# Mutations in a minibinder against a cupin domain-containing protein

The target is a cupin domain-containing protein from the Terrabacteria group.

Target sequence: MGHQVGQQQRLIETPTVRVTRWTLPSGHGTGRHRHEHDYVVVPMTGGTLNVIDASGESTTMQQVAGEPYAGSAGVEHDVVGADSSNVVFIEVELLMR

Starting minibinder: MKFSESKLEIAAKYFKKFYKYFKKEGGKRKNVKSSLVKAIKEFNKKHSDLSPEEKEEILTLFMALLAAYIAVEFGISFEEALKKYEKAAKKLR

Predicted structure:
């Protein structure tokens, strides 16, 4: 199932960290992807997202502005905006070697 | 046992504390430093049992989250945000 892809902006990439801003209008997603690294999400706006996991199961997630949460390497999902306003968050990936 | 997930969760927790202090004080650029200092002081007090290496790793993660937030919130680069606040954070380590 395809969605329009939201806006992705790479803010920095060093040997140790990669920082990406996502802007997801309603119905726009990150696209299905698998995380190769542990990461933290920093919600900027907060808002509702639909998360479609590797099996195709969809769940609703609420982001709260200023309340980060961690994700693990190996997670595969597609994250889709499901709010009346654009959902903006930052993804901080730990590239450590 | 995987400590990296726990360290990320701790960094996220103290970012949340920073954010709450920051918004309570006015949420302006001038309020970033004082709120950052409060969060790090609380971290040092609460987690005095962690090794210096573990503390440094967590505070490095915390500063990455902070710099990312500030870059987006105030429209400056991640490098500028990190450079601006790293001195205050370094004094508390």
């Amino acid at each position: 199932m395809g969605h329009q892809v939201g806006q992705q902006q790479r803010l920095i990439e060093t040997p140790t960290v990669r920082v990406t801003r996502w802007t997801l209008p309603s119905g726009h997603g990150t696209g299905r992807h698998r995380h190769e690294h542990d990461y933290v999400v920093v919600p900027m706006t907060g808002g509702t997202l639909n998360v479609i996991d590797a099996s195709g199961e969809s769940t609703t997630m609420q982001q709260v502005a200023g309340e980060p949460y961690a994700g693990s390497a190996g997670v595969e999902h597609d994250v889709v905006g499901a709010d009346s306003s654009n959902v903006v968050f930052i993804e901080v990936e730990l590239l450590m070697r | 046992m995987k400590f990296s997930e726990s360290k990320l969760e701790i960094a996220a927790k103290y970012f949340k504390k920073f954010y709450k202090y920051f918004k309570k004080e006015g949420g302006k650029r001038k309020n970033v430093k004082s709120s950052l200092v409060k969060a790090i002081k609380e971290f040092n007090k609460k987690h005095s049992d962690l090794s210096p290496e573990e503390k440094e790793e967590i505070l490095t993660l915390f500063m990455a989250l902070l710099a990312a937030y500030i870059a987006v919130e105030f429209g400056i680069s991640f490098e500028e945000a990190l450079k601006k606040y790293e001195k205050a954070a370094k004094k508390l380590r």

Every structure and binding outcome here is a computed prediction, and none is a measurement.

## V72F

Binder V72, in helix 3, rests against target R21, M44 and I90. On a first look, V72F seems to hurt predicted binding greatly. The ring exchanges target I90 for T45 and V88, and the binder shifts, losing contacts with target A70, E67 and L94. Phenylalanine is probably too bulky here.

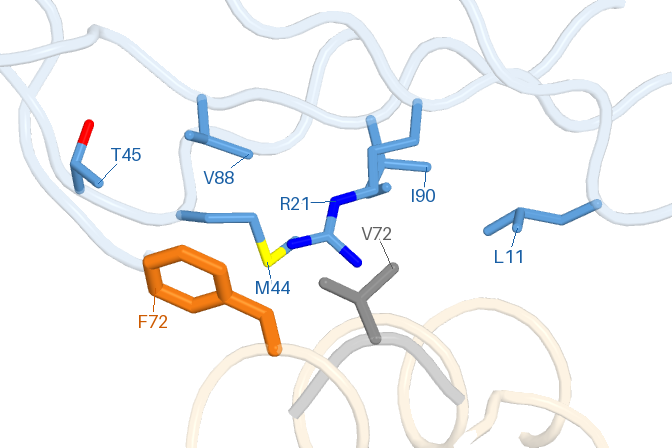
V72F near target R21, M44, T45, V88 and I90, with the old side chain gray, the new one orange and target residues blue. Here and below, any dashes link polar atoms that lie close in one sampled model; some don't hold up in repeat predictions, and the text doesn't count them.

## Y69S

Binder Y69, in helix 3, lies against target M44. Compared with the starting design, Y69S is a much weaker predicted binder. No reliable bound arrangement emerges, plausibly because a small, polar serine cannot cover the methionine as a ring does.

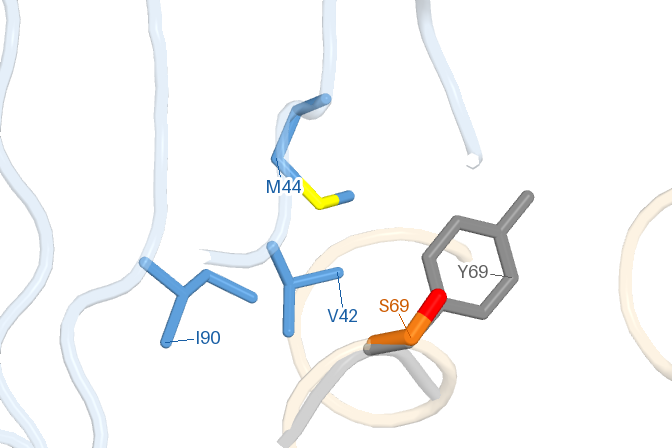
Y69S overlaid on the earlier design's pose, near target V42, M44 and I90.

## K2P and E5M

Binder K2, in the opening loop, has no consistent target contact, while E5, in helix 1, hydrogen-bonds to target S72. With K2P and E5M, predicted binding gets better, and both are carried forward. P2 grazes target R97, and M5 meets target A70. Nonpolar packing may be worth more than the hydrogen bond, but neither mutation is tested alone.

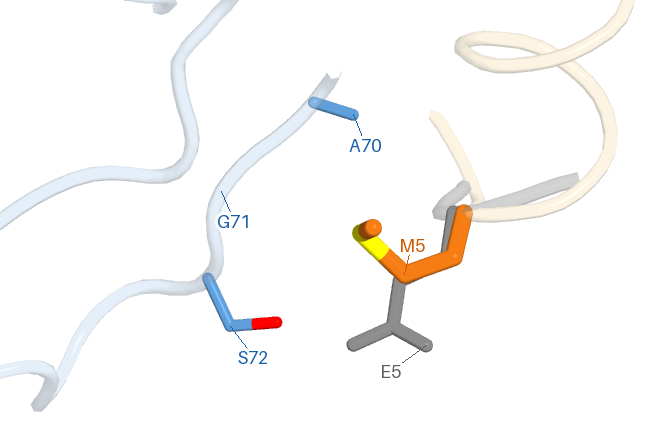
E5M beside target A70, G71 and S72.

## F3Y

Binder F3, in the opening loop, touches target L94 and M96. The modelled grip of the F3Y variant is about that of the best design so far, which stays in place. Y3 makes no lasting target contact, suggesting that this loop's packing contributes little.

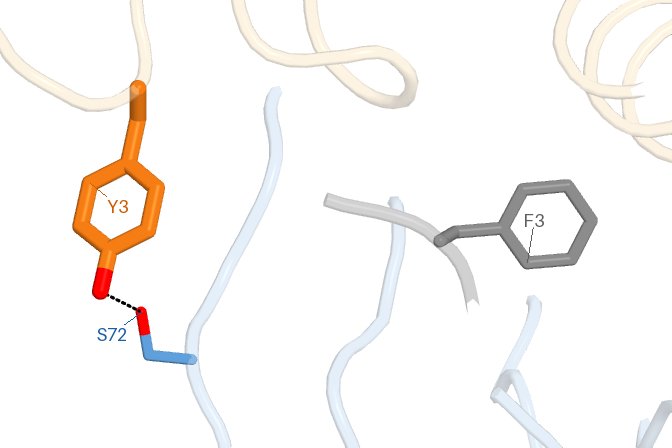
F3Y near target S72, with the old binder overlaid on the new pose.

## F15W, K16N and L61I

In binder helix 1, F15 contacts target V42, G66 and P68, and K16 forms a salt bridge with target E67. Binder L61, in helix 3, touches target L94. Together, F15W, K16N and L61I seem to hurt predicted binding severely. The binder has no dependable placement. Tryptophan may crowd its site, although the lost charge or altered branching could also matter.

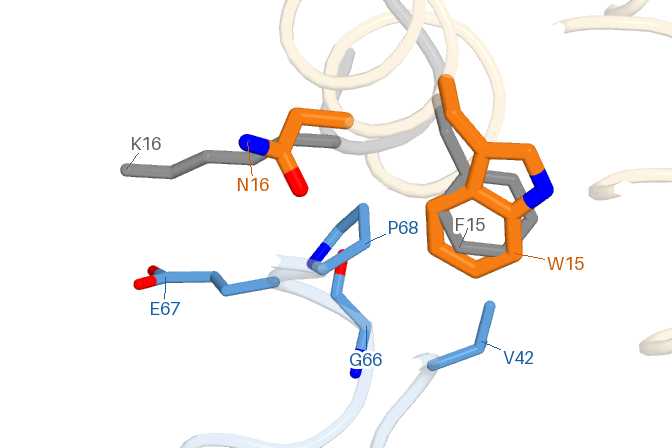
F15W and K16N beside target V42, G66, E67 and P68.

## L8P and V72L

Binder L8, in helix 1, meets target V40, A70 and L94, while V72 meets target R21, M44 and I90. The L8P and V72L variant is a far weaker predicted binder than the best design so far. Its position on the target is uncertain. Proline likely disrupts the helix, and leucine may fit poorly where valine sat.

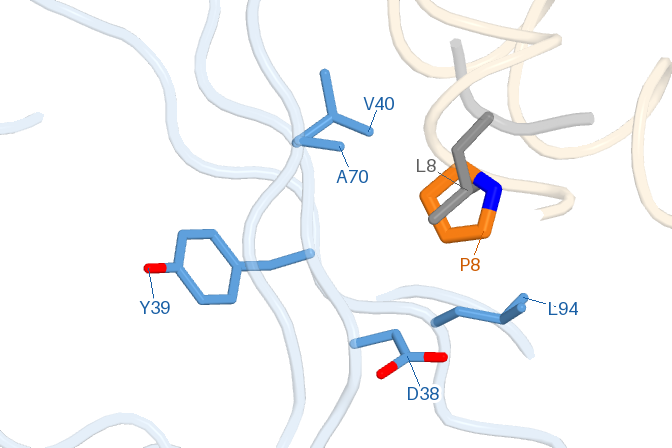
L8P near target V40, A70 and L94.

## K16Y, L65I and V72L

Binder K16 pairs with target E67. In binder helix 3, L65 touches target V40 and V92, and V72 touches target R21, M44 and I90. With K16Y, L65I and V72L, computed binding gets much worse. The binder moves: Y16 meets target G66, I65 loses steady contact, and L72 relocates to target R10 and I12. The reshaped helix 3 may no longer match the target's strands, though the mutations' effects cannot be separated.

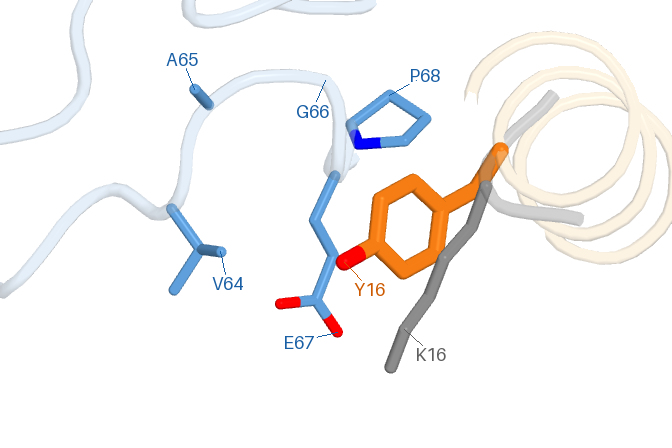
K16Y near target G66, E67 and P68.

## M5I, Y19Q and E73Y

In binder helix 1, M5 contacts target A70, and Y19 covers target A65 and G66. Binder E73, in helix 3, only brushes target M44. The predicted grip of the M5I, Y19Q and E73Y variant loosens sharply. No convincing complex forms. Losing a flat ring against the target's alanine-glycine loop is one possible cause.

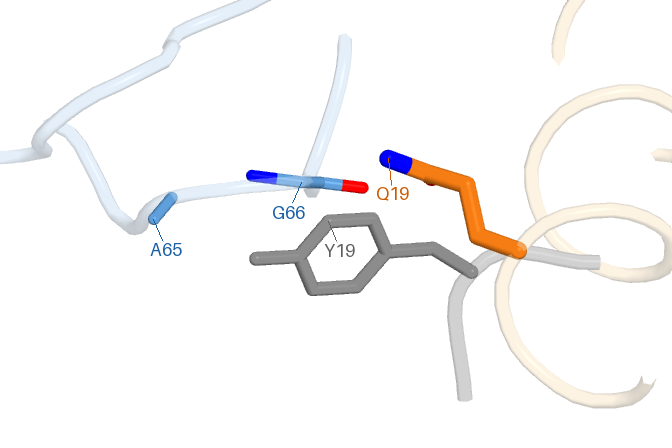
Y19Q beside target A65 and G66.

## Y19R, Y69F and F78Y

Binder Y19 covers target A65 and G66, and Y69 meets target M44. Binder F78, in helix 4, lies on target I12, V17 and V19. Combined, Y19R, Y69F and F78Y appear very damaging to predicted binding. The model finds no reliable placement. Flexible, charged arginine may replace the ring at 19 poorly, but it is not tested alone.

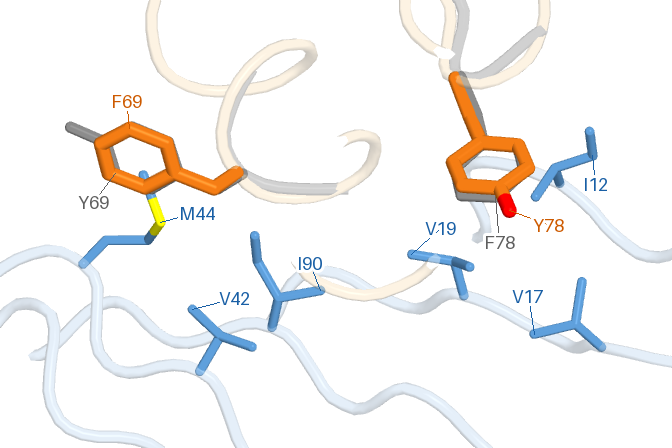
F78Y and Y69F overlaid on the earlier design's pose, near target I12, V17, V19 and M44.

## F3V, L8H and Y69F

Binder F3 touches target L94 and M96, L8 touches target V40, A70 and L94, and Y69 touches target M44. The F3V, L8H and Y69F variant is a weaker predicted binder than the best design so far. V3 disengages, while F69 still reaches target M44. H8 contacts target D38 and L94 and hydrogen-bonds to the target's G71 backbone. That bond may not repay the packing lost there and at target G66 and I90.

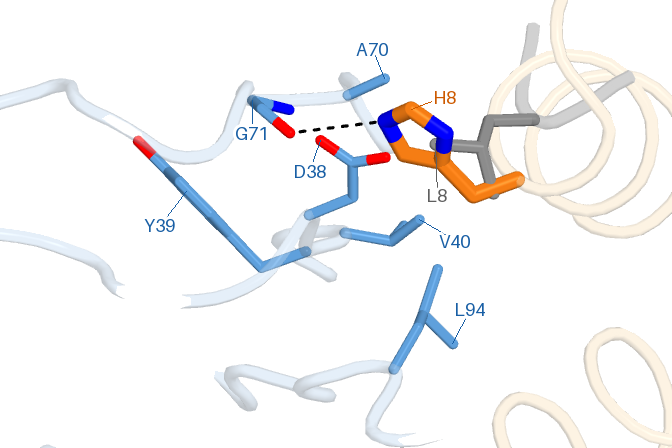
H8 from the L8H mutation among target D38, V40, A70, G71 and L94.

## L8F

Binder L8 sits among target V40, A70 and L94. For L8F, predicted binding gets much worse. The ring keeps those neighbours and adds target D38, so the contacts do not explain the drop. The site may be too tight for a ring.

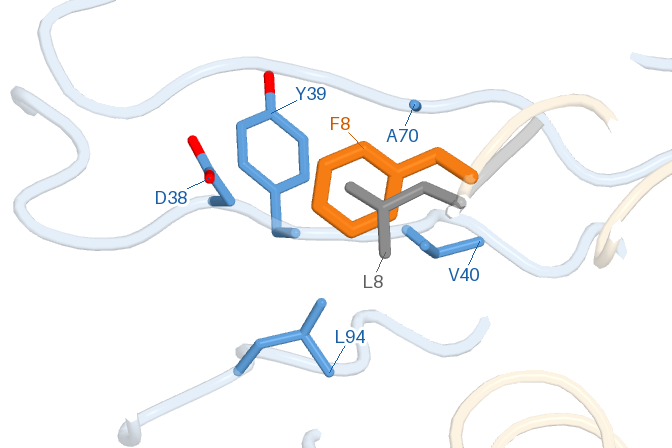
L8F among target D38, V40, A70 and L94.

## K16H, V72A and E73K

Binder K16 pairs with target E67, V72 contacts target R21, M44 and I90, and E73 skims target M44. The modelled grip of the K16H, V72A and E73K variant loosens greatly. No bound position is well supported. Alanine may underfill the valine site, though the charge changes could contribute.

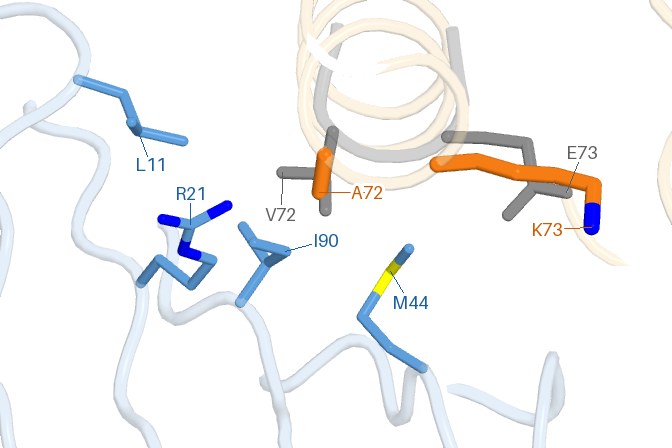
V72A and E73K near target R21, M44 and I90.

## A12V and F78Y

Binder A12, in helix 1, touches target P68, and F78 touches target I12, V17 and V19. Together, A12V and F78Y seem roughly neutral for predicted binding and are not kept. Both new residues retain these partners. Binder K16 loses its salt bridge and gains contact with target P68, suggesting that the bridge is dispensable. F78Y also looks less likely to explain the earlier loss alongside Y19R and Y69F.

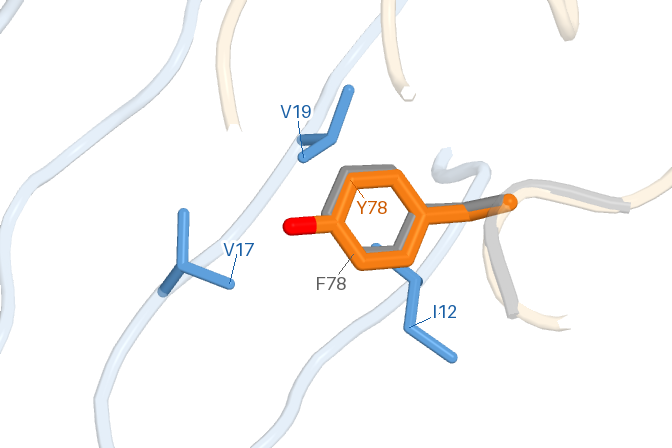
F78Y against target I12, V17 and V19.

## F3Y and F78L

Binder F3 contacts target L94 and M96, and F78 contacts target I12, V17 and V19. The F3Y and F78L variant is a weaker predicted binder than the best design so far. Y3 just reaches target L94, and L78 loses target V17. Since F3Y alone is about neutral, F78L is the likely cause, perhaps because leucine covers less of these strands.

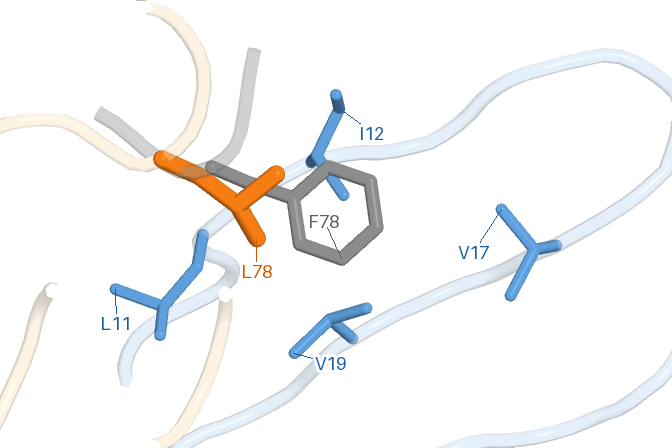
F78L beside target I12, V17 and V19.

## A64F

Binder A64, in helix 3, has no persistent target contact. With A64F, predicted binding gets better, and the mutation is carried forward. The ring reaches target V17, probably covering nonpolar surface that alanine is too short to touch.

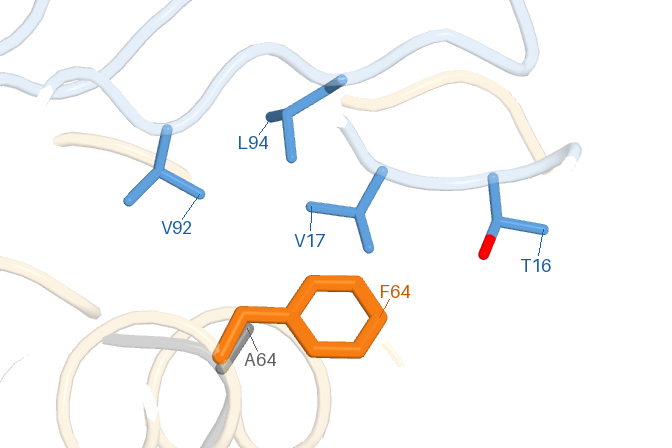
A64F near target T16, V17, V92 and L94.

## F3Y, L8I and T60E

In the best design so far, binder F3 touches target L94, and L8 touches target V40, A70 and L94. Binder T60, in helix 3, makes no regular contact. The predicted grip of the F3Y, L8I and T60E variant tightens, and all three are kept.

Binder E60 and E57 both form salt bridges with target R97. Binder Y3 lies against target L94 and R97, and the backbone of binder M1 hydrogen-bonds to the R97 backbone. I8 retains only target L94, and binder M5 leaves target A70. Engaging the arginine plausibly outweighs the lost packing, but the credit cannot be assigned to one mutation.

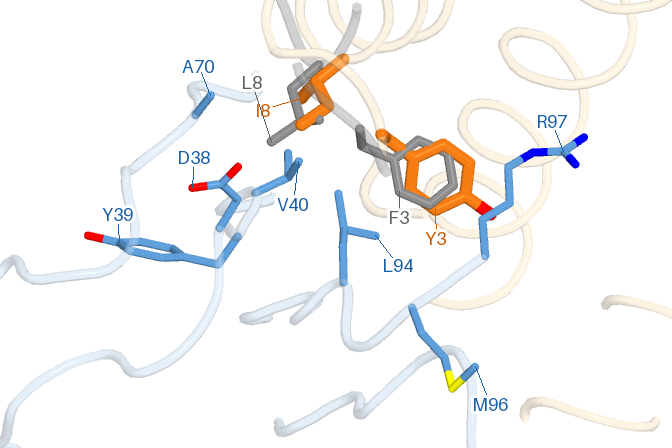
L8I and F3Y near target V40, A70, L94 and R97.

## The resulting design

The best design overall carries K2P, F3Y, E5M, L8I, T60E and A64F. It is predicted to bind far better than the starting design, with a confidently modelled interface.

Final sequence: MPYSMSKIEIAAKYFKKFYKYFKKEGGKRKNVKSSLVKAIKEFNKKHSDLSPEEKEEILELFMFLLAAYIAVEFGISFEEALKKYEKAAKKLR

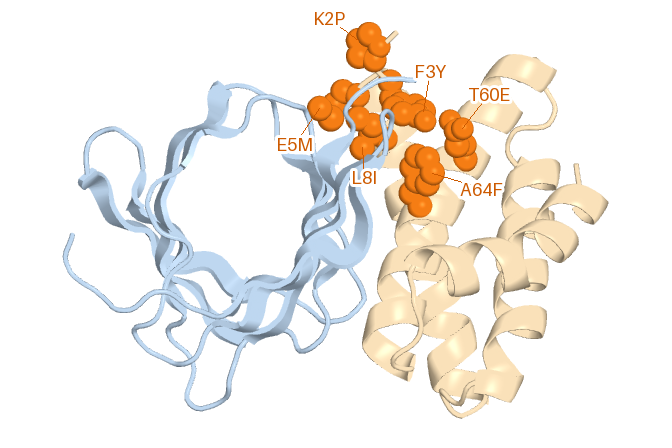
The whole final complex, with the target pale blue, the binder pale orange and side chains that differ from the start as orange spheres.

## What the predictions favor

The predictions favor a closely fitted nonpolar face on the target's strands. Binder helix 3 supplies much of it: L61 on target L94, F64 on target V17, L65 on target V40, V42 and V92, and A68 on target I90. It also needs a large side chain such as Y69 on target M44 and a compact V72 beside target R21 and I90. Binder position 78 favors an aromatic ring over target I12 and V19.

In binder helix 1, leucine or isoleucine suits position 8, beside target L94. F15 and Y19 cover the target's A65 to P68 loop and appear worth keeping, although they change only in combinations. At the edge, acidic binder residues 57 and 60 complement target R97, while the bridge from binder K16 to target E67 seems less essential.

The clearest substitutions to avoid in the binder are phenylalanine at 8 or 72, serine at 69 and probably leucine at 78. Added bulk is favored at binder position 64, where there appears to be room, and disfavored where the fit already looks close.